Researcher: The target is a DUF488 family protein from Halobacteria.

Target sequence: MNVALHDTYVAALQHDLVDLPAGTRLVGVVRRPTRWFAGAVDENRPALGPPEDLLDDVKQAEEDLKIAGLCDEEAHNAAWDQVDFADRYREHLGSAPAAAEAVDDLRTALNGGEDVALVCYENTAKKRCHRTILREELE

Starting binder: SLRYEVEQVREMLKNGEDPEEVKELGNEVKEEIDHQIDALGPEQAAPIEELKLMRLALVEMHEEYFPNDQ

Here is the predicted structure of the unmutated complex.
């Protein structure tokens, strides 16, 4: 059922590092896409990005950890645990009407046989990304 | 492409477009460049080098057109 669901990071698309089925719809899941990011995907669903307060908290935690001496990658990943990112993001997906609508739209597309790729910034081989949680919700 | 966005910044500067708009676009493009460098591994040396050159061009354009900015 979910063989049509994919995920990737935008740099992989731009540098041909990912191989997606022809016709895959690229759906950005970033709360505040830049003009460039919006042009790199077929659509972006801001409601599937982390809520603003969660983004603010995790960014502050990451900066504090870097000041404390962690490297960029370690600080990014540890900040998730520090602010309860995963639980807070799941709560957002379950409580925000716009997020529920976006999830339903994606489920409809996937059930209709359309290939969909969730796109954000992080290379998940290195850094945690909310799209892995969103993928779990869609499977 | 990010290259097109860098050229857009260059053209806007040449045409004397609104400084706040040009600075905003330039900062967004630098941020996207930084995200790509971060996401790519060191094995992607050629695209990383290209991205670094584009970033440098944006920094040099800012210094040329807005030399008194902090």
């Amino acid at each position: 059922m979910n063989v049509a669901l994919h995920d990737t990071y935008v740099a992989a698309l731009q540098h041909d590092l990912v191989d997606l089925p022809a016709g895959t719809r690229l759906v950005g899941v970033v709360r505040r896409p830049t003009r460039w990011f919006a042009g790199a995907v077929d659509e972006n669903r801001p409601a599937l990005g982390p809520p603003e307060d969660l983004l603010d908290d995790v960014k502050q935690a990451e900066e504090d950890l870097k000041i404390a001496g962690l490297c960029d990658e370690e600080a990014h990943n540890a900040a998730w645990d520090q602010v309860d990112f995963a639980d807070r993001y799941r709560e957002h997906l379950g409580s925000a009407p716009a997020a529920a609508e976006a999830v339903d739209d994606l489920r409809t597309a996937l059930n209709g046989g359309e290939d969909v790729a969730l796109v954000c910034y992080e290379n998940t081989a290195k850094k945690r990304c909310h799209r892995t949680i969103l993928r779990e919700e869609l499977e | 492409s990010l290259r097109y966005e860098v050229e857009q910044v260059r053209e806007m500067l040449k045409n004397g477009e609104d400084p706040e708009e040009v600075k905003e676009l330039g900062n967004e493009v630098k941020e996207e460049i930084d995200h790509q460098i971060d996401a790519l591994g060191p094995e992607q040396a050629a695209p990383i080098e290209e991205l670094k050159l584009m970033r440098l061009a944006l920094v040099e354009m800012h210094e040329e057109y807005f030399p008194n900015d902090q």

Modeller: Every structure and binding effect described here is computed, not measured.

Researcher: The first trial is E32H, in the binder's second helix. How does it fare?

Modeller: Predicted binding is weaker, so the starting design remains the incumbent, the best so far. Binder Glu32 hydrogen-bonds to target Thr34 and Tyr121 and rests against both, as well as Trp36. Histidine keeps only the Trp36 contact and bonds to target Gln14 instead. That exchange may be a poor one here, and binder Leu2 and Leu40 also lose contacts.

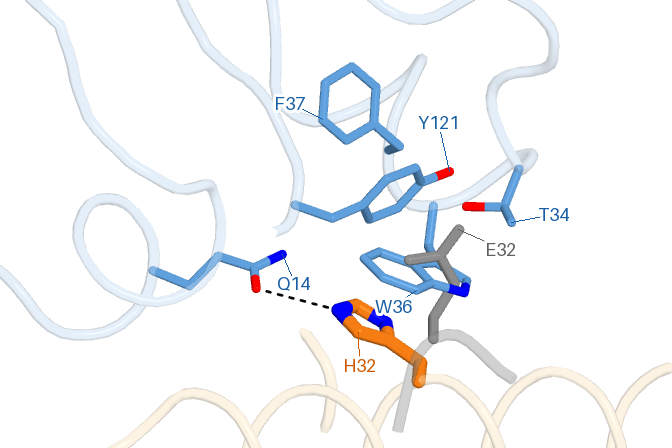
E32H is shown with the old side chain in gray, the new one in orange, and target Gln14, Thr34, Trp36, Phe37 and Tyr121 in blue. These views use one predicted model apiece and draw its polar contacts as dashes; some don't hold up in repeat predictions, and the text doesn't count them.

Researcher: What about E28R, a turn earlier on that helix?

Modeller: Predicted affinity decreases sharply, and the mutation is dropped. Binder Glu28 lies against target Thr34, whereas arginine only grazes Trp36. Binder Glu32 also stops packing against Thr34, and binder His35 leaves target Tyr121, suggesting that the longer, oppositely charged side chain unsettles this face of the helix.

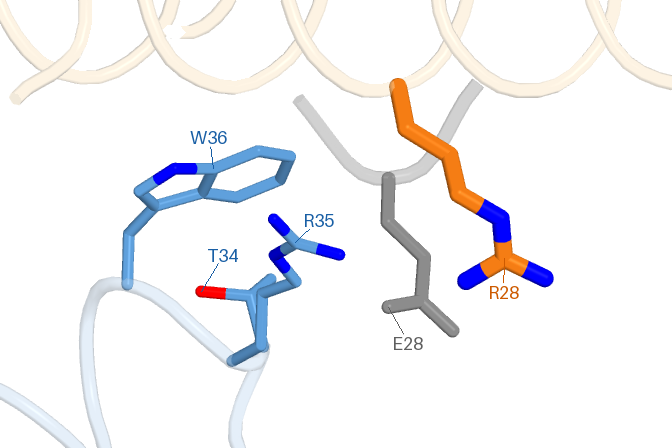
E28R is shown with target Thr34, Arg35 and Trp36.

Researcher: And G41P, in the loop after the second helix?

Modeller: It outperforms the start in silico and becomes the incumbent. Glycine has no steady partner, while the proline ring meets target Leu17. Proline probably supplies both nonpolar surface and a stiffer loop. Further away, binder Glu28 and Val29 settle against target Trp36, and binder Glu32 trades its hydrogen bond to target Tyr121 for one to Gln14.

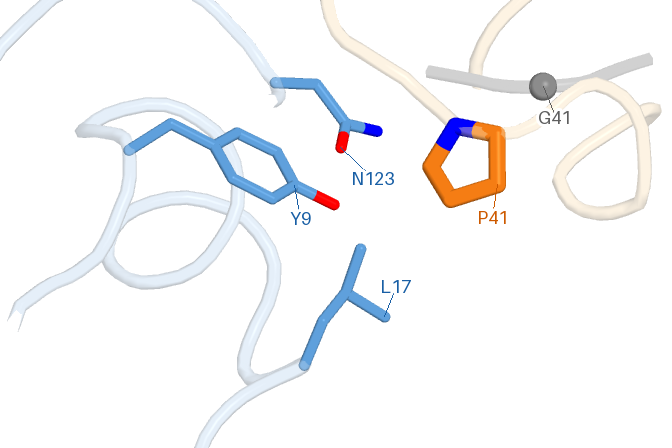
G41P appears with target Tyr9, Leu17 and Asn123.

Researcher: How does E31Q/P41V compare with that?

Modeller: It is far less likely to bind, by the model, and neither mutation is kept. In the second helix, glutamine gives up binder Glu31's contact with target Thr34. In the loop, valine loses target Leu17 and merely brushes Asn123. The binder's packing around target Trp36 also thins. This trial cannot divide the blame between the mutations.

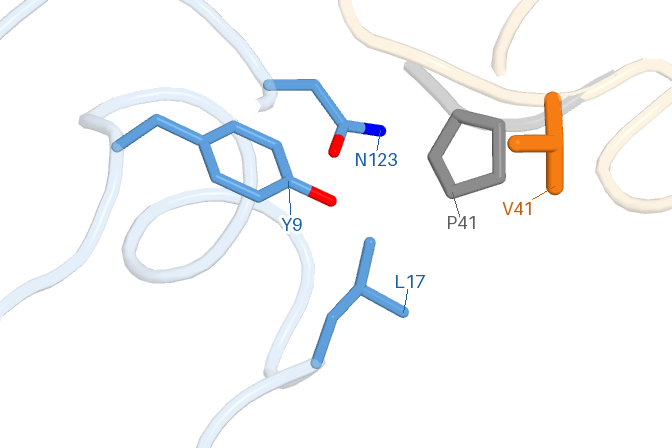
P41V appears with target Tyr9, Leu17 and Asn123.

Researcher: What does V29L do in the second helix?

Modeller: Predicted affinity increases, and V29L joins G41P in the incumbent. Both side chains touch target Trp36, but leucine reaches further and may fit the broad indole ring better. Binder Leu25 now meets that ring too, while binder Glu28 contacts target Thr34 and hydrogen-bonds to the backbone of Arg35.

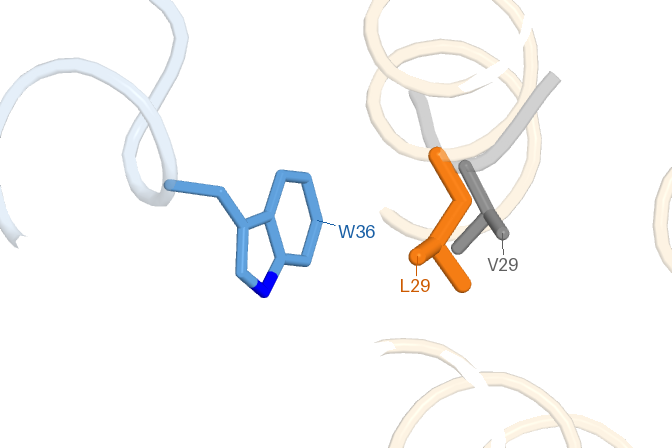
V29L is drawn beside target Trp36.

Researcher: What happens with L40D, in the loop?

Modeller: It underperforms badly in silico, so leucine stays. Binder Leu40 nestles against target Ala11 and His15 and has a backbone hydrogen bond with Lys126. Aspartate forms a salt bridge with Lys126 but abandons Ala11 and His15, and the second helix loses hydrogen bonds to target Gln14 and His15. The charge pair apparently cannot replace the nonpolar packing.

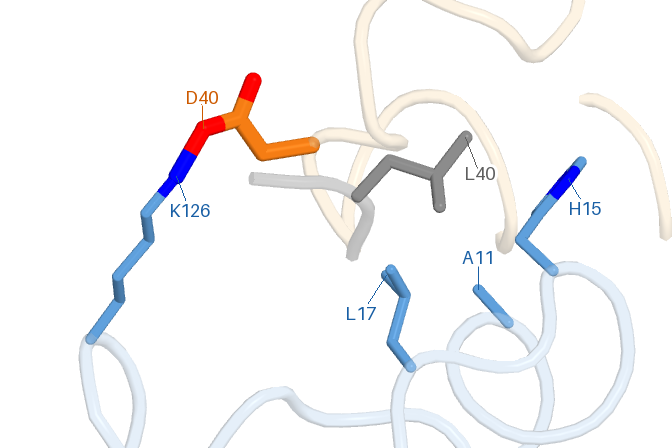
L40D is shown with target Ala11, His15, Leu17 and Lys126.

Researcher: What about L25F/E32H, both in the second helix?

Modeller: Predicted binding is stronger, and both mutations enter the incumbent. Binder Leu25 touches only target Trp36, while phenylalanine covers Arg35 as well. Binder His32 keeps glutamate's hydrogen bonds to target Gln14 and Thr34 and extends its packing from Thr34 and Trp36 to Phe37. Aromatic rings plausibly suit this aromatic patch. Yet E32H alone hurt the starting design, so either its effect depends on the surrounding mutations or Phe25 outweighs its cost. Neither can be credited separately.

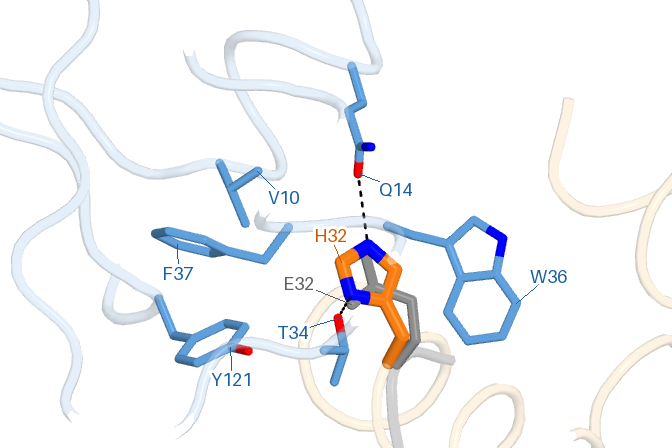
E32H is shown among target Val10, Gln14, Thr34, Trp36, Phe37 and Tyr121.

Researcher: And A39V, at the end of that helix?

Modeller: There is a large decrease in predicted affinity, and alanine is retained. Valine preserves alanine's contact with target Tyr9 and its backbone hydrogen bond with Asn123, but distant binder Glu28 comes away from target Thr34 and Arg35. The local contacts do not explain the loss. Perhaps the branched side chain, bulkier and less suited to a helix, shifts how the helix sits.

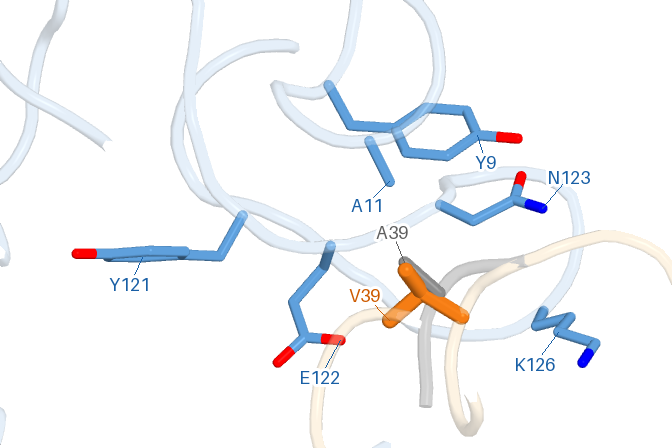
A39V appears with target Tyr9, Ala11, Tyr121, Glu122, Asn123 and Lys126.

Researcher: How does P47S fare, in the third helix?

Modeller: Predicted binding is about the same, and the incumbent stands. Proline and serine both just skim target His15, so there seems to be little interaction to gain or lose.

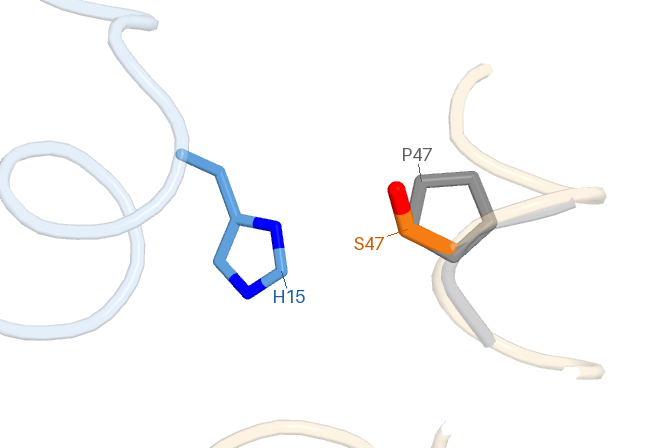
P47S is drawn beside target His15.

Researcher: What about E31V, back in the second helix?

Modeller: It roughly ties the incumbent in silico and is not adopted. Binder Glu31 leans on target Thr34, which valine hardly reaches, so that contact looks dispensable. This hints that P41V was the costly part of E31Q/P41V, although glutamine need not behave like valine.

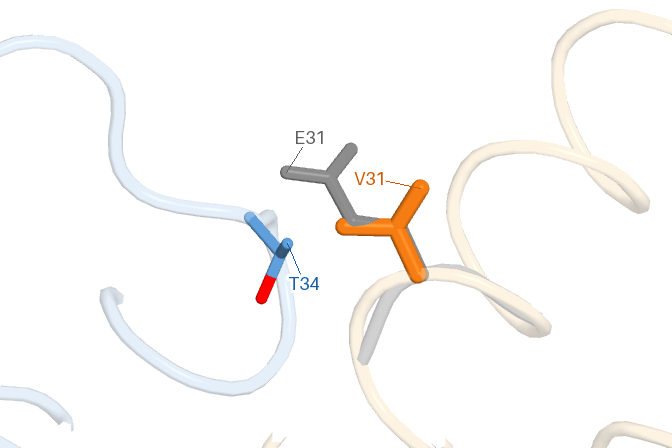
E31V is shown with target Thr34.

Researcher: And E5W, in the first helix?

Modeller: Predicted affinity is essentially unchanged, so glutamate stays. Binder Glu5 already lies against target Trp36, and tryptophan does the same without finding another partner. A larger ring apparently adds little from this position.

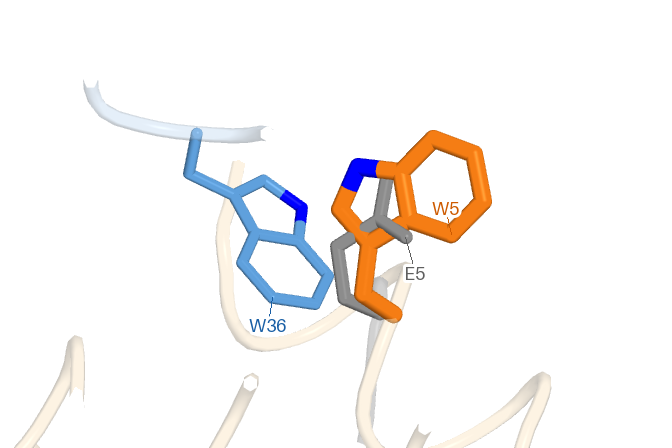
E5W appears beside target Trp36.

Researcher: What comes of L2R/L51F, in the first and third helices?

Modeller: By the model, this design is less likely to bind, and both mutations are discarded. Arginine loses binder Leu2's contact with target Trp36. Phenylalanine settles against target His15, which binder Leu51 scarcely reaches. Meanwhile binder His32 loses its hydrogen bonds to target Gln14 and Thr34. The losses seem to outweigh the new packing, though either mutation could be responsible.

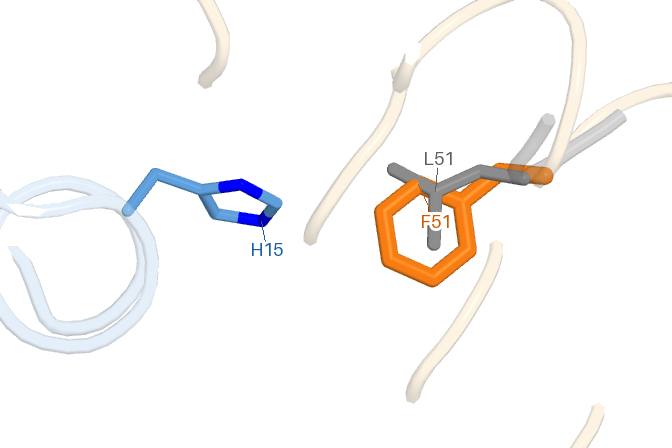
L51F is drawn with target His15.

Researcher: What does L40K do in the loop?

Modeller: Predicted binding is much weaker, and the incumbent holds. Lysine still touches target His15 but lacks leucine's contact with Ala11 and its backbone hydrogen bond with Lys126. Binder His32 also loses its bond to target Gln14. Since both charges fare poorly here, the likelier common cause is the loss of leucine's nonpolar fit.

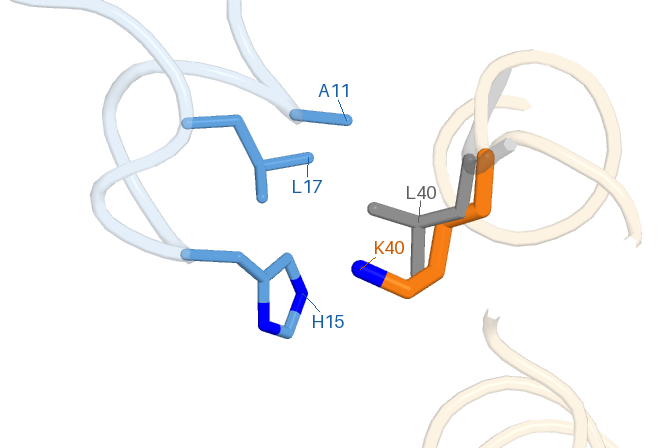
L40K is shown with target Ala11, His15 and Leu17.

Researcher: How about Q36F, in the second helix?

Modeller: The model finds it about as likely to bind, and it is not carried forward. Binder Gln36 touches target Ala11 and hydrogen-bonds to Gln14 and His15. Phenylalanine spreads over those residues and Val10 but cannot make the bonds, and binder His32 loses its own bond to Gln14. Broader packing may roughly repay the lost polar interactions.

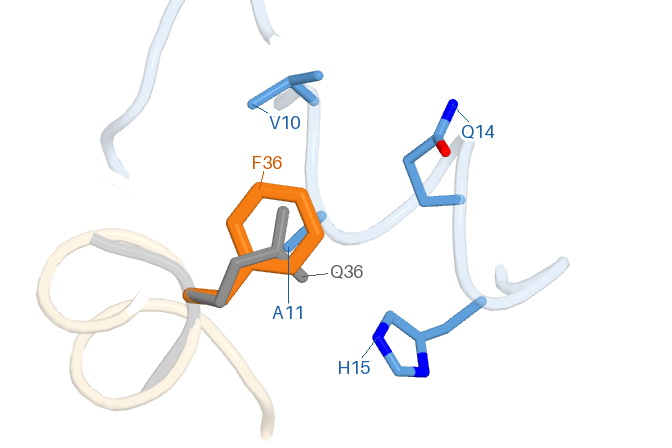
Q36F appears with target Val10, Ala11, Gln14 and His15.

Researcher: And E5Y, in the first helix?

Modeller: It performs on a par with the incumbent in silico, so binder Glu5 remains. Tyrosine contacts target Trp36, just as glutamate and tryptophan do. The position appears to tolerate quite different side chains without rewarding an aromatic one.

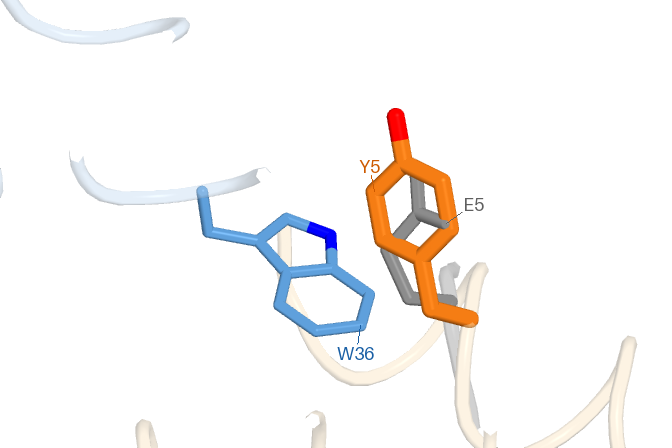
E5Y is drawn beside target Trp36.

Researcher: What happens with E31M, in the second helix?

Modeller: Predicted affinity holds about level, and the incumbent is unchanged. Methionine, like valine, makes only glancing contact with target Thr34, where glutamate rests against it. Neither that packing nor the negative charge seems important.

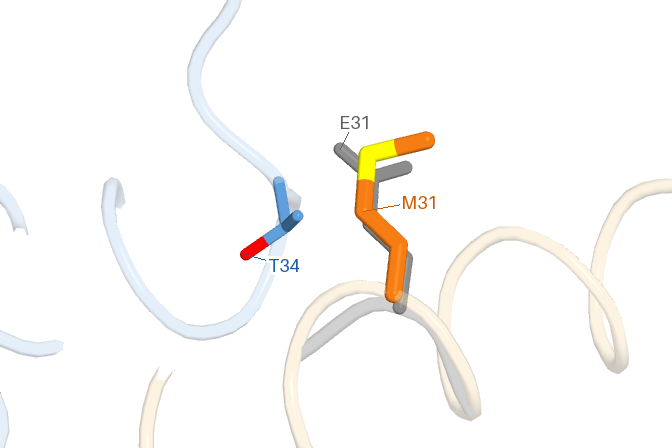
E31M is shown beside target Thr34.

Researcher: What about L29A/L40A, in the second helix and the loop?

Modeller: The pair underperforms by a wide margin in silico and is rejected. In the incumbent, binder Leu29 meets target Trp36, and binder Leu40 meets target Ala11 and His15. With both cut back to alanine, the binder cannot be placed reliably, so its new contacts are unknown. Removing nonpolar bulk at both patches plausibly leaves too little to anchor it, but the individual costs cannot be separated.

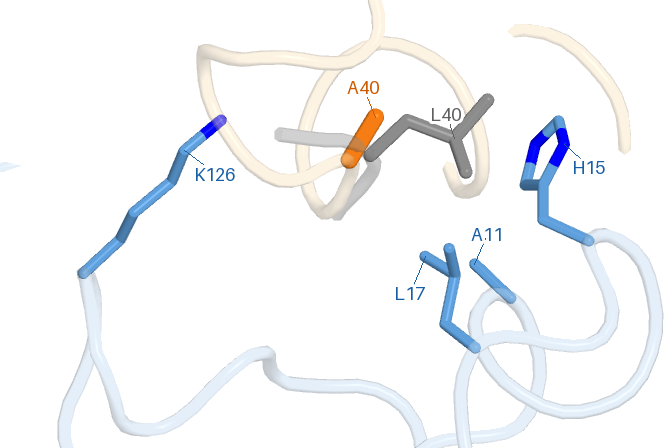
L40A appears with target Ala11, His15, Leu17 and Lys126.

Researcher: And L29Q, in the second helix?

Modeller: Predicted affinity decreases steeply, so binder Leu29 stays. Glutamine is similar in size but polar, and it gives up leucine's contact with target Trp36 without finding a stable replacement. Binder Leu2 and Glu5 also leave Trp36, and binder Phe25 leaves target Arg35. This suggests that Leu29 helps organize the surrounding cluster.

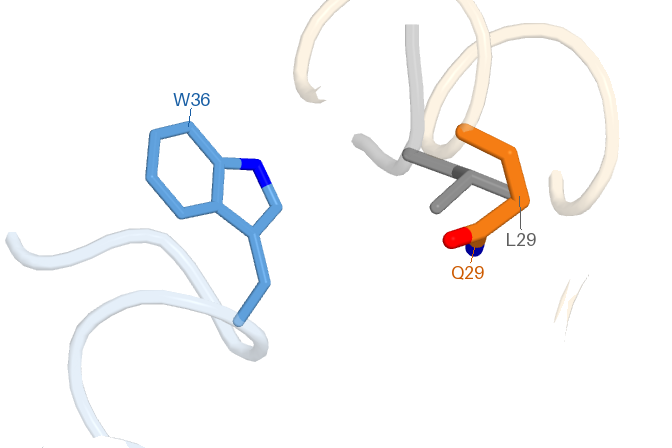
L29Q is drawn with target Trp36.

Researcher: Which design is best overall?

Modeller: The incumbent carrying L25F/V29L/E32H/G41P. Its predicted binding is far stronger than the starting design's, and its interface is modelled with confidence.

Final binder: SLRYEVEQVREMLKNGEDPEEVKEFGNELKEHIDHQIDALPPEQAAPIEELKLMRLALVEMHEEYFPNDQ

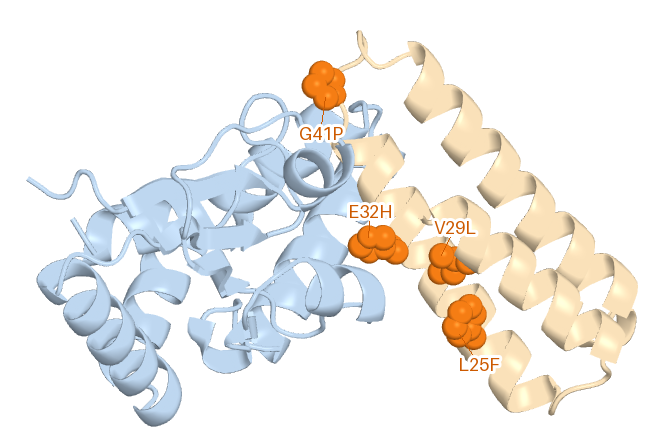
The whole final complex is shown with the target in pale blue, the binder in pale orange, and side chains that differ from the start as orange spheres.

Researcher: What does this target want from a binder?

Modeller: The predictions favor nonpolar packing at two patches, bridged by the binder's second helix. Around target Trp36, they favor leucine at binder position 29 over valine and, by far, over glutamine. Binder Phe25 and His32 are supported as a pair, with the first covering target Arg35 and Trp36 and the second combining ring packing with hydrogen bonds to target Gln14 and Thr34. Binder Glu28 ends up in a salt bridge with target Arg35, and binder Leu2 adds contact with the Trp36 ring.

At the other patch, they favor binder Leu40 against target Ala11 and His15, and binder Pro41 against target Leu17. Nearby, binder position 39 does much better with a small alanine than with valine, while position 36 accepts either glutamine's hydrogen bonds or phenylalanine's packing. Binder positions 5, 31 and 47 are indifferent to the single mutations tried.

The predictions argue against either charge at binder position 40, arginine at 28, a polar side chain at 29, valine at 39, and trimming Leu29 and Leu40 together. They favor adding contacts while keeping both nonpolar patches intact.